Side-chain variation in a minibinder against ribosome-binding factor A

The target is ribosome-binding factor A from Gammaproteobacteria.

Target sequence: MNEEVSRPTRVALEIRKTLMEILHRDTKDPRLEKVNITECKISKDLSIATVYFTIIGVNEKDQPAQDAIKALEKAKGFFRSEIGKRMNLRITPEVRFFYDTVAENASHIEELIFKALHQKK

Starting binder sequence: SRRARELKERFARLYGRFKAAFEARRWDENLAAPQQMKAVQDQQVALADEIIDFNPEVDPADLRDYRAWKRRDAQ

Modelled complex:
């Protein structure tokens, strides 16, 4: 019923959904078992999909995140191929994976605000 | 203050929902939660910037750390 979503936004949301299905139905790599895609952006010409992901409770520098980064990079051709098979796009985007640090940054920004509000000289 | 506390609590609620949905294998539900968390964090950054502008006595070390973090995050 909601018809106000733009085509680039719809494509990015569909890529996110499609990647989650591939990750959790068709991928057996244990390094990717807990990967959650948080955001997908697509370039204006639909040639590049930038995909952000996280693992709950894991910081980017932790081994599980580094293992997942390596596994996703190694498999990016597979993910691109699966997107092309499952979606009706004029061109199949190149896929680039990046770790999403929003959750691990939360305590950092909250502490800075607390210090700034309560620190007087 | 109250706004800082409200933003912190809102972020925590969104993160809890995001975590619960993933643990329940509801990949196609609550897809907006990560974007909402980012939006709340952007508001926290805006609040921090306002506090810094209002209070020139913010500890220089804290300000340097904040600016370094902000630059690295590329918000």
């Amino acid at each position: 019923m909601n018809e106000e979503v733009s085509r680039p936004t719809r494509v990015a949301l569909e890529i996110r959904k499609t990647l989650m299905e591939i990750l959790h139905r068709d991928t057996k790599d244990p390094r990717l078992e807990k990967v959650n895609i948080t955001e997908c952006k697509i370039s204006k010409d639909l040639s590049i999909a930038t995909v952000y992901f996280t693992i709950i409770g894991v910081n980017e520098k932790d081994q599980p995140a580094q293992d997942a980064i390596k596994a996703l990079e190694k498999a990016k051709g597979f993910f691109r191929s699966e997107i092309g098979k499952r979606m009706n796009l004029r061109i199949t985007p190149e896929v680039r994976f990046f770790y999403d640090t929003v959750a691990e940054n939360a305590s950092h920004i909250e502490e800075l605000i607390f210090k700034a509000l309560h620190q007087k000289k | 203050s109250r706004r800082a506390r409200e933003l912190k609590e809102r972020f925590a609620r969104l993160y809890g929902r995001f975590k619960a949905a993933f643990e329940a294998r509801r990949w196609d539900e609550n897809l907006a939660a990560p974007q909402q968390m980012k939006a709340v964090q952007d508001q926290q950054v805006a609040l921090a910037d306002e506090i810094i502008d209002f209070n020139p006595e913010v500890d220089p070390a804290d300000l340097r750390d904040y600016r370094a973090w902000k630059r690295r995050d590329a918000q």

Every structure and every effect on binding described here comes from computation, and none from experiment.

The first round changes W to L at position 69, in the binder's third helix, where tryptophan hydrogen-bonds to target N105 and rests against I109. The resulting binder is predicted to be tighter than the starting design and becomes the reference, the best design so far, on which further mutations are made. Leucine gives up the hydrogen bond but touches target N105, H108 and I109, suggesting that a compact aliphatic group fits this helical surface better.

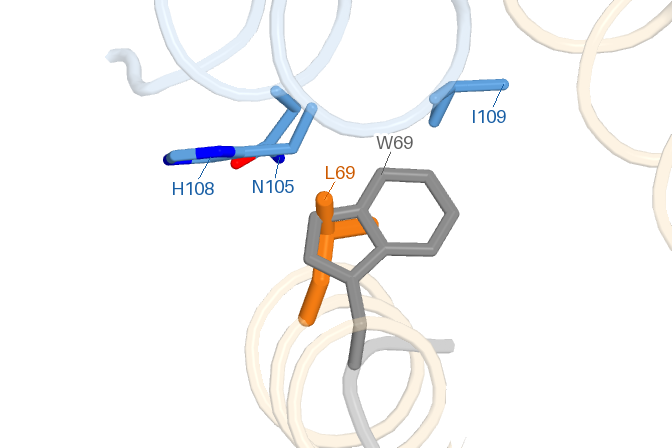
W to L at position 69, with the old side chain in gray, the new one in orange and target N105, H108 and I109 in blue. Throughout, dashed lines are the polar contacts of just the one model drawn; the text counts only contacts that most of the models share.

Round 2 combines Q to M at position 41 with E to Y at position 57. Binder Q41 hydrogen-bonds to the backbone of target V102, while binder E57 grazes target Q119. The binder bearing both is predicted to stick about as well as the reference, which is retained. Methionine lies against target V102, N105 and A106, and tyrosine reaches target K121, so new packing may offset the lost bond.

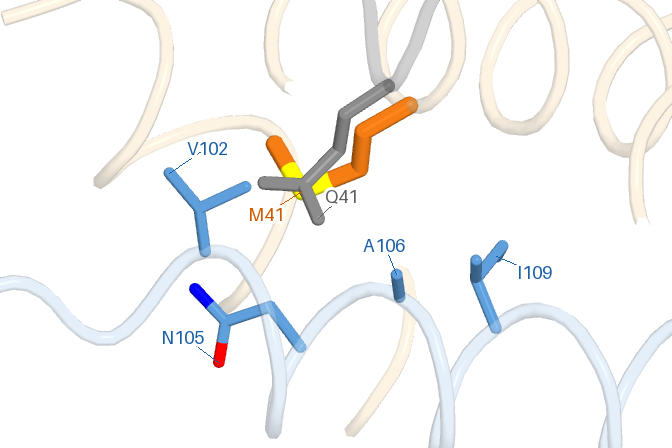
Q to M at position 41, beside target V102, N105, A106 and I109.

Round 3 evaluates L to R at position 69, replacing the leucine that meets target N105, H108 and I109. The mutation greatly hurts predicted binding and is dropped. Arginine only brushes target Y52, T101 and V102, and binder D62 loses its salt bridge to target K115. A long, charged side chain probably cannot reproduce leucine's nonpolar fit.

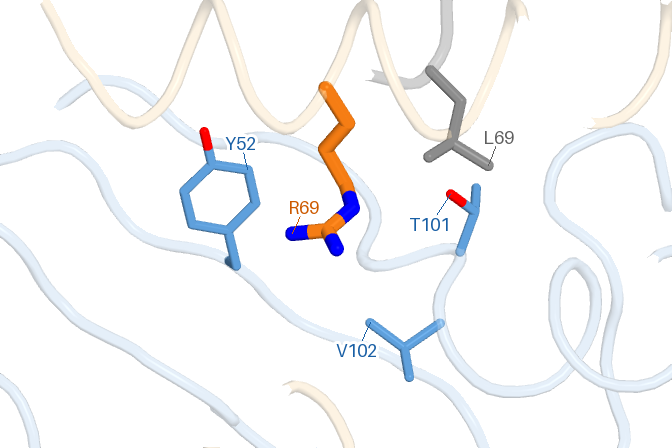
L to R at position 69, with the old binder laid onto the new pose near target Y52, T101 and V102.

Round 4 pairs R to E at position 2 with D to I at position 62. Binder R2 has no stable target contact, whereas D62 forms the salt bridge to target K115. For this variant, the interface is predicted to bind far worse, and the reference stands. No reliable bound arrangement emerges, so contacts cannot show which mutation is responsible.

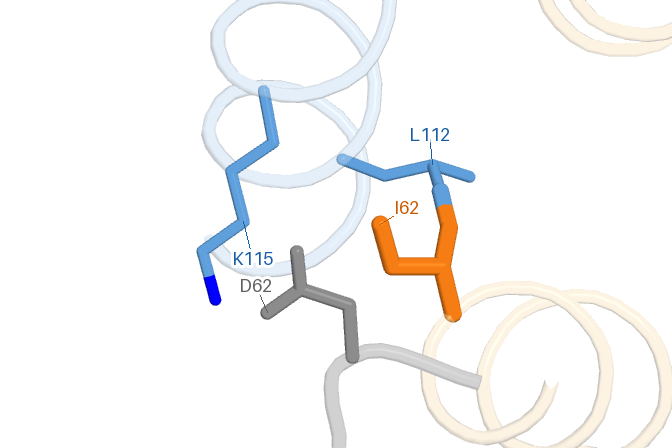
D to I at position 62, with target L112 and K115.

In round 5 the mutation is K to I at position 38, a second-helix site that lightly touches target V102. The result is predicted to be a much looser binder and is set aside. Isoleucine makes the same marginal contact, and the distant salt bridge to target K115 disappears. The site may prefer a polar residue, but the local contacts do not explain so large a loss.

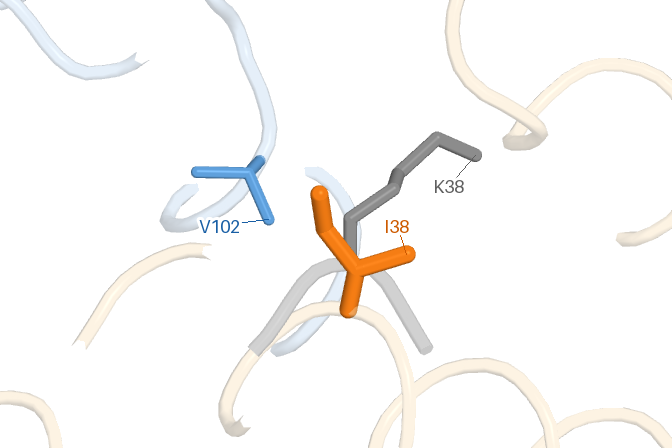
K to I at position 38, beside target V102.

Round 6 changes F to I at position 18 and K to R at position 19, in the first helix. The phenylalanine lies on target N36 and T38, and the lysine on target I56. The binder bearing these mutations is expected to stick less well and is not kept. Arginine preserves the contact with target I56, but isoleucine scarcely reaches target N36, making lost aromatic coverage of the strand the likelier cause.

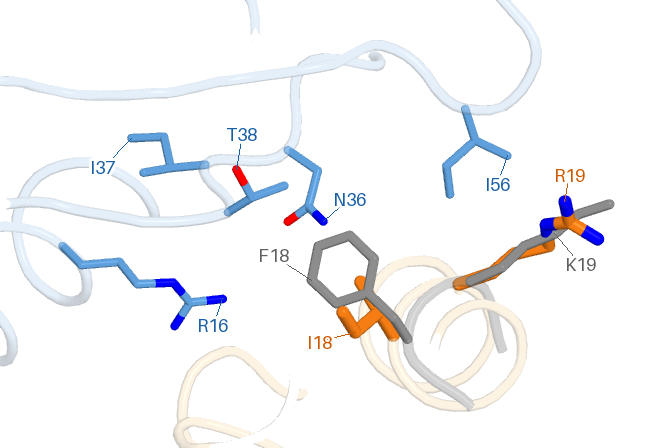
F to I at position 18 and K to R at position 19, with target N36, T38 and I56.

Round 7 evaluates K to E at position 8 and D to V at position 62, whose original side chains meet target E110 and K115, respectively. The pair hurts predicted binding and is discarded. Glutamate puts a negative charge beside target E110, while valine touches target K115 without a salt bridge. Charge repulsion is a plausible cause, although neither mutation is isolated.

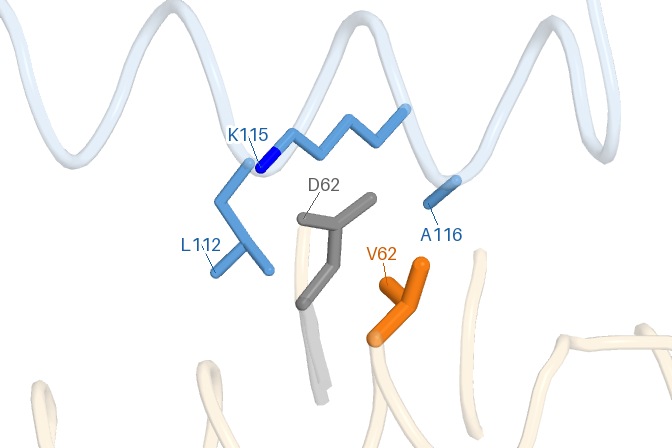
D to V at position 62, with the old binder laid onto the new pose near target L112, K115 and A116.

Round 8 introduces F to L at position 22 and D to G at position 62. The phenylalanine spans target M20, H24, K34, V35 and N36, and the aspartate pairs with target K115. For this variant, the modelled interface binds far worse, leaving the reference unchanged. Leucine reaches only target N36 and I56, and glycine hardly meets target L112. Both smaller residues cover less surface, and glycine may also loosen the binder's third helix.

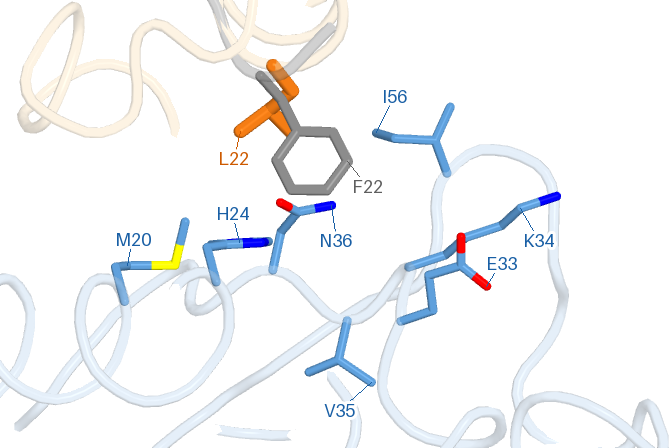
F to L at position 22, among target M20, H24, K34, V35, N36 and I56.

Round 9 tests K to T at position 8, next to target E110, with F to M at position 22, on the patch around target H24 and V35. The resulting binder is predicted to be looser than the reference and is dropped. Threonine still touches target E110, but methionine retains only target N36. A flexible chain seems a poor substitute for the broad ring, though the lost lysine charge could contribute.

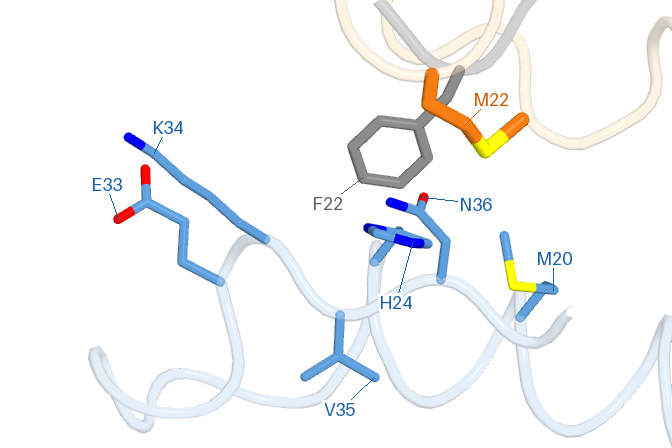
F to M at position 22, among target M20, H24, K34, V35 and N36.

Round 10 changes N to D at position 55, a loop site grazing target A116, and L to F at position 69, which sits against target N105, H108 and I109. The binder bearing both is predicted to stick worse, so the reference remains. Aspartate only skims target Q119, and phenylalanine finds no stable contact. This suggests that shape matters at position 69 as well as hydrophobicity, although the loop mutation may share the cost.

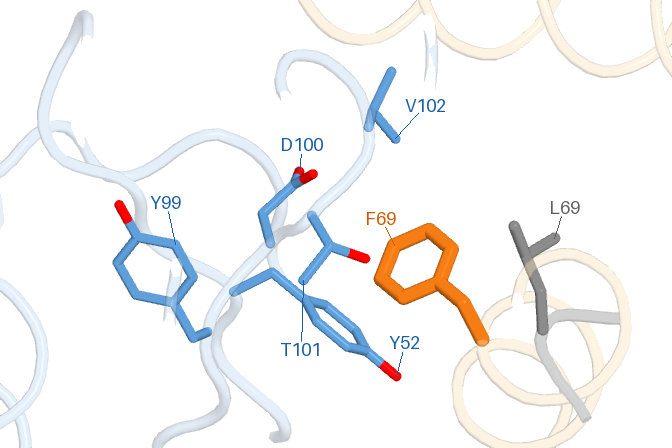
L to F at position 69, with the old binder laid onto the new pose near target Y52, Y99, D100, T101 and V102.

Round 11 evaluates Q to R at position 44 and V to N at position 58. The glutamine hydrogen-bonds to target E110, and the valine lies at the fringe of target L112, A116 and Q119. Together the mutations hurt computed binding and are not retained. Arginine forms a salt bridge with target E110 and asparagine touches target Q119, but binder A48 and I51 lose contact with target I113. The lost nonpolar packing may outweigh the new charge pair.

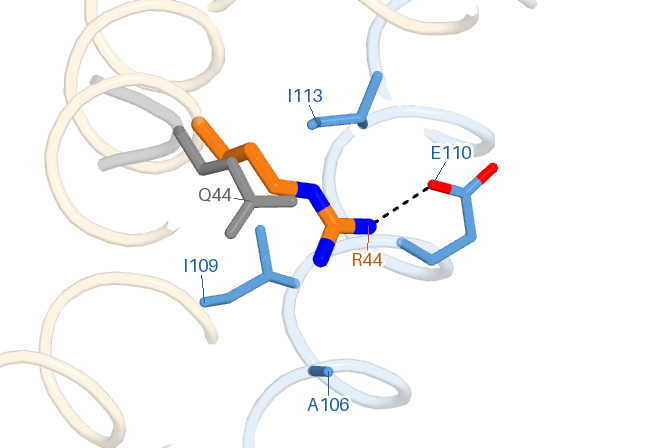
Q to R at position 44, beside target A106, I109, E110 and I113.

Round 12 combines A to I at position 48, which touches target I113, with D to I at position 62, the salt-bridge partner of target K115. For this variant, the interface is predicted to bind better, and it becomes the reference. Binder I48 covers target L112 and I113, while binder I62 lies along target K115, A116 and Q119. Nonpolar packing can apparently replace the salt bridge. Round 4 shared the mutation at position 62, so its loss probably involved the glutamate at position 2 or that particular combination.

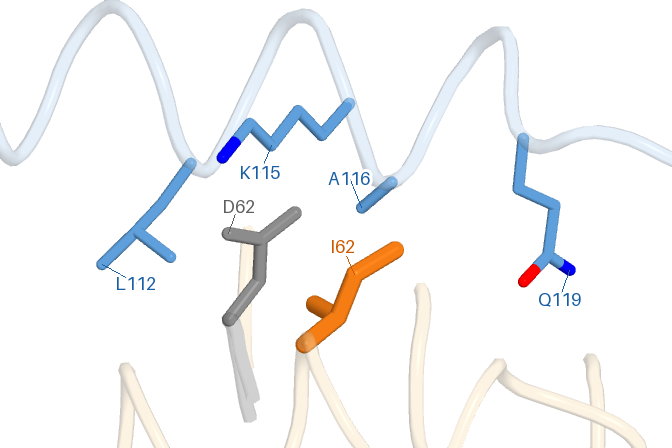
D to I at position 62, with the old binder laid onto the new pose near target L112, K115, A116 and Q119.

Round 13 makes P to Y at position 34 and the reversion I to A at position 48. The proline touches target T38, and the isoleucine target L112 and I113. The resulting binder is predicted to be tighter and is carried forward as the reference. Tyrosine keeps target T38, adds V102 and hydrogen-bonds to D100, while alanine retains only target I113. The tyrosine's reach is the likelier source of the gain, and removing proline may steady the second helix, but neither mutation is tested alone.

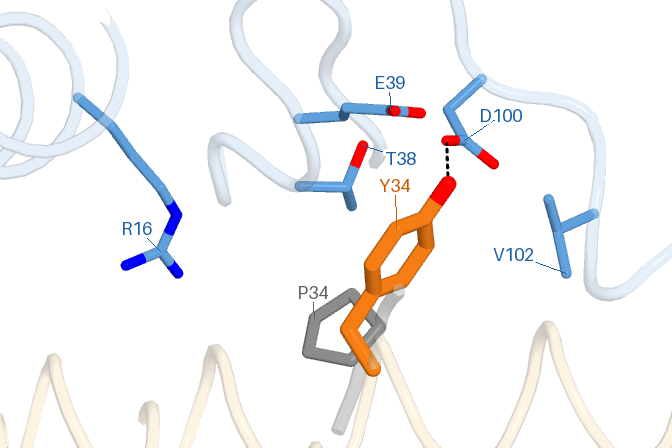
P to Y at position 34, with target R16, T38, E39, D100 and V102.

Round 14 changes W to N at position 27 and D to L at position 59. The tryptophan rests on target M20 and H24, and the aspartate's backbone hydrogen-bonds to target Q119. The binder bearing these mutations is expected to stick far worse and is rejected. Leucine preserves the backbone bond, whereas asparagine loses target H24, as does binder F22. The large ring probably supports a shared aromatic contact, though the loop mutation may also matter.

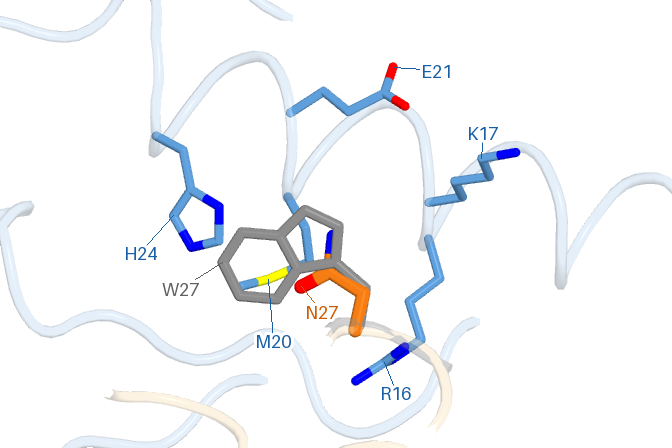
W to N at position 27, beside target R16, M20 and H24.

Round 15 evaluates S to L at position 1 and V to F at position 45, sites in faint contact with target L117 and I109, respectively. The pair severely hurts predicted binding and is dropped. Both new residues engage those partners more fully, yet binder I52 loses target L112 and A116, and binder D73 loses its hydrogen bond to target N105. The added bulk may wedge the helices apart.

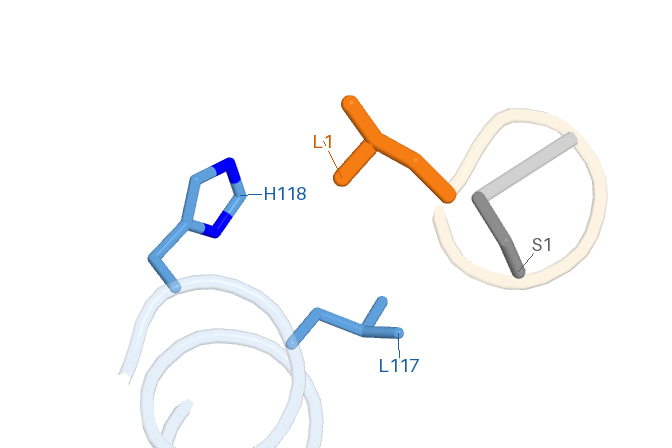
S to L at position 1, near target L117 and H118.

Round 16 pairs E to A at position 57, whose backbone bonds to target Q119, with D to E at position 65, which touches target L112. For this variant, the modelled interface binds about the same, and the reference is kept. Alanine preserves the backbone bond, which needs no particular side chain. Glutamate adds a hydrogen bond to target H108, perhaps worth little in competition with water.

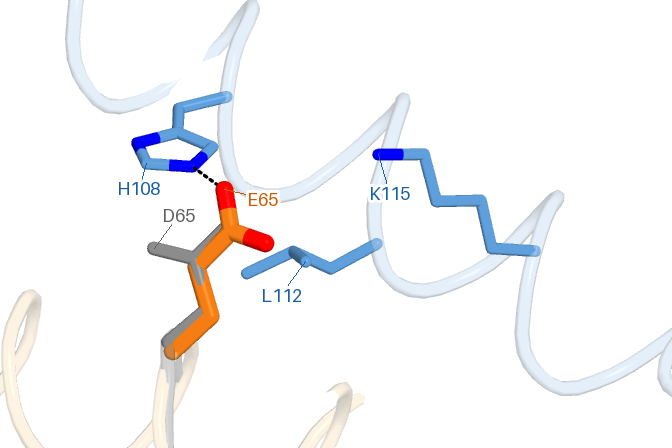
D to E at position 65, beside target H108, L112 and K115.

Round 17 concerns Y to Q at position 15, where tyrosine lies against target I56 and A103 and hydrogen-bonds to the backbone of target G57. The resulting binder is predicted to be far looser and is not kept. Glutamine makes only glancing contact with target A103. This lone mutation ties the loss to position 15, where the ring probably both fills space and positions the hydroxyl group.

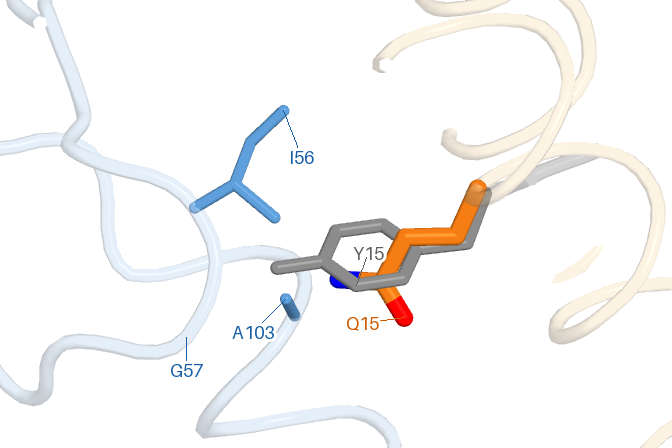
Y to Q at position 15, with target I56, G57 and A103.

Round 18 changes F to N at position 22, on the patch around target H24 and V35, and I to F at position 52, against target L112 and A116. The binder bearing both is predicted to stick worse than the reference, which stays. Asparagine hydrogen-bonds to target N36 but leaves most of the patch uncovered, and the new phenylalanine keeps only target A116. Reduced packing at either site could account for the decline.

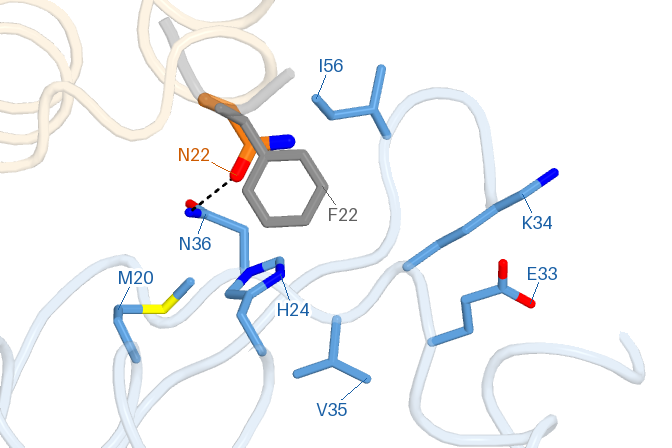
F to N at position 22, among target M20, H24, K34, V35, N36 and I56.

Round 19 evaluates A to M at position 48, where alanine touches target I113. The mutation neither clearly helps nor hurts predicted binding and is not adopted. Methionine spreads over target I109, L112, I113 and A116, but binder I52 loses target L112 and A116. The longer side chain seems largely to take over surface that was already covered.

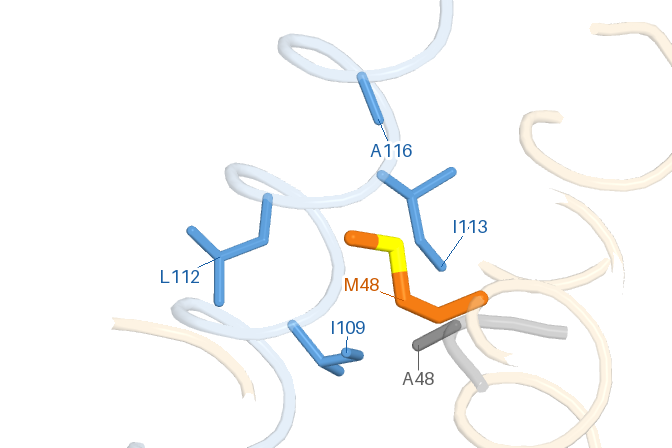
A to M at position 48, beside target I109, L112, I113 and A116.

The best design overall is the reference from round 13, which carries P to Y at position 34, D to I at position 62 and W to L at position 69. Its interface is modelled with confidence, and it is predicted to bind far better than the starting design.

Final binder sequence: SRRARELKERFARLYGRFKAAFEARRWDENLAAYQQMKAVQDQQVALADEIIDFNPEVDPAILRDYRALKRRDAQ

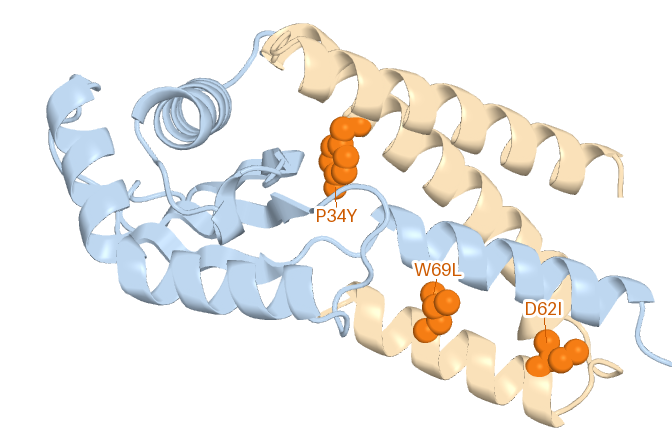
The whole final complex, with the target in pale blue, the binder in pale orange and the side chains that differ from the start as orange spheres.

The predictions favor a binder that presents aromatic side chains to the target's strands, the adjoining loops and the helix bearing M20 and H24. Binder Y15 has the most direct support, packing against target I56 and A103 while bonding to the backbone of G57. Paired mutations also point to binder F18 over target N36 and T38, binder F22 and W27 around target M20 and H24, and binder Y34 reaching target D100. Variants with smaller or nonaromatic residues at these sites consistently have weaker predicted binding.

Along the target helix from N105 to L117, the predictions favor aliphatic side chains of moderate size, with leucine at binder position 69 and, less certainly, isoleucine at positions 52 and 62. Alanine suffices at position 48, and lysine is preferred to isoleucine at position 38, where it pairs with target E39 in the final model. The predictions argue against arginine or aromatic rings at position 69 and, on the evidence of paired mutations, against acidic residues at positions 2 and 8 and added bulk at positions 1 and 45. A new contact is not expected to help in itself, since it may come at the expense of packing elsewhere.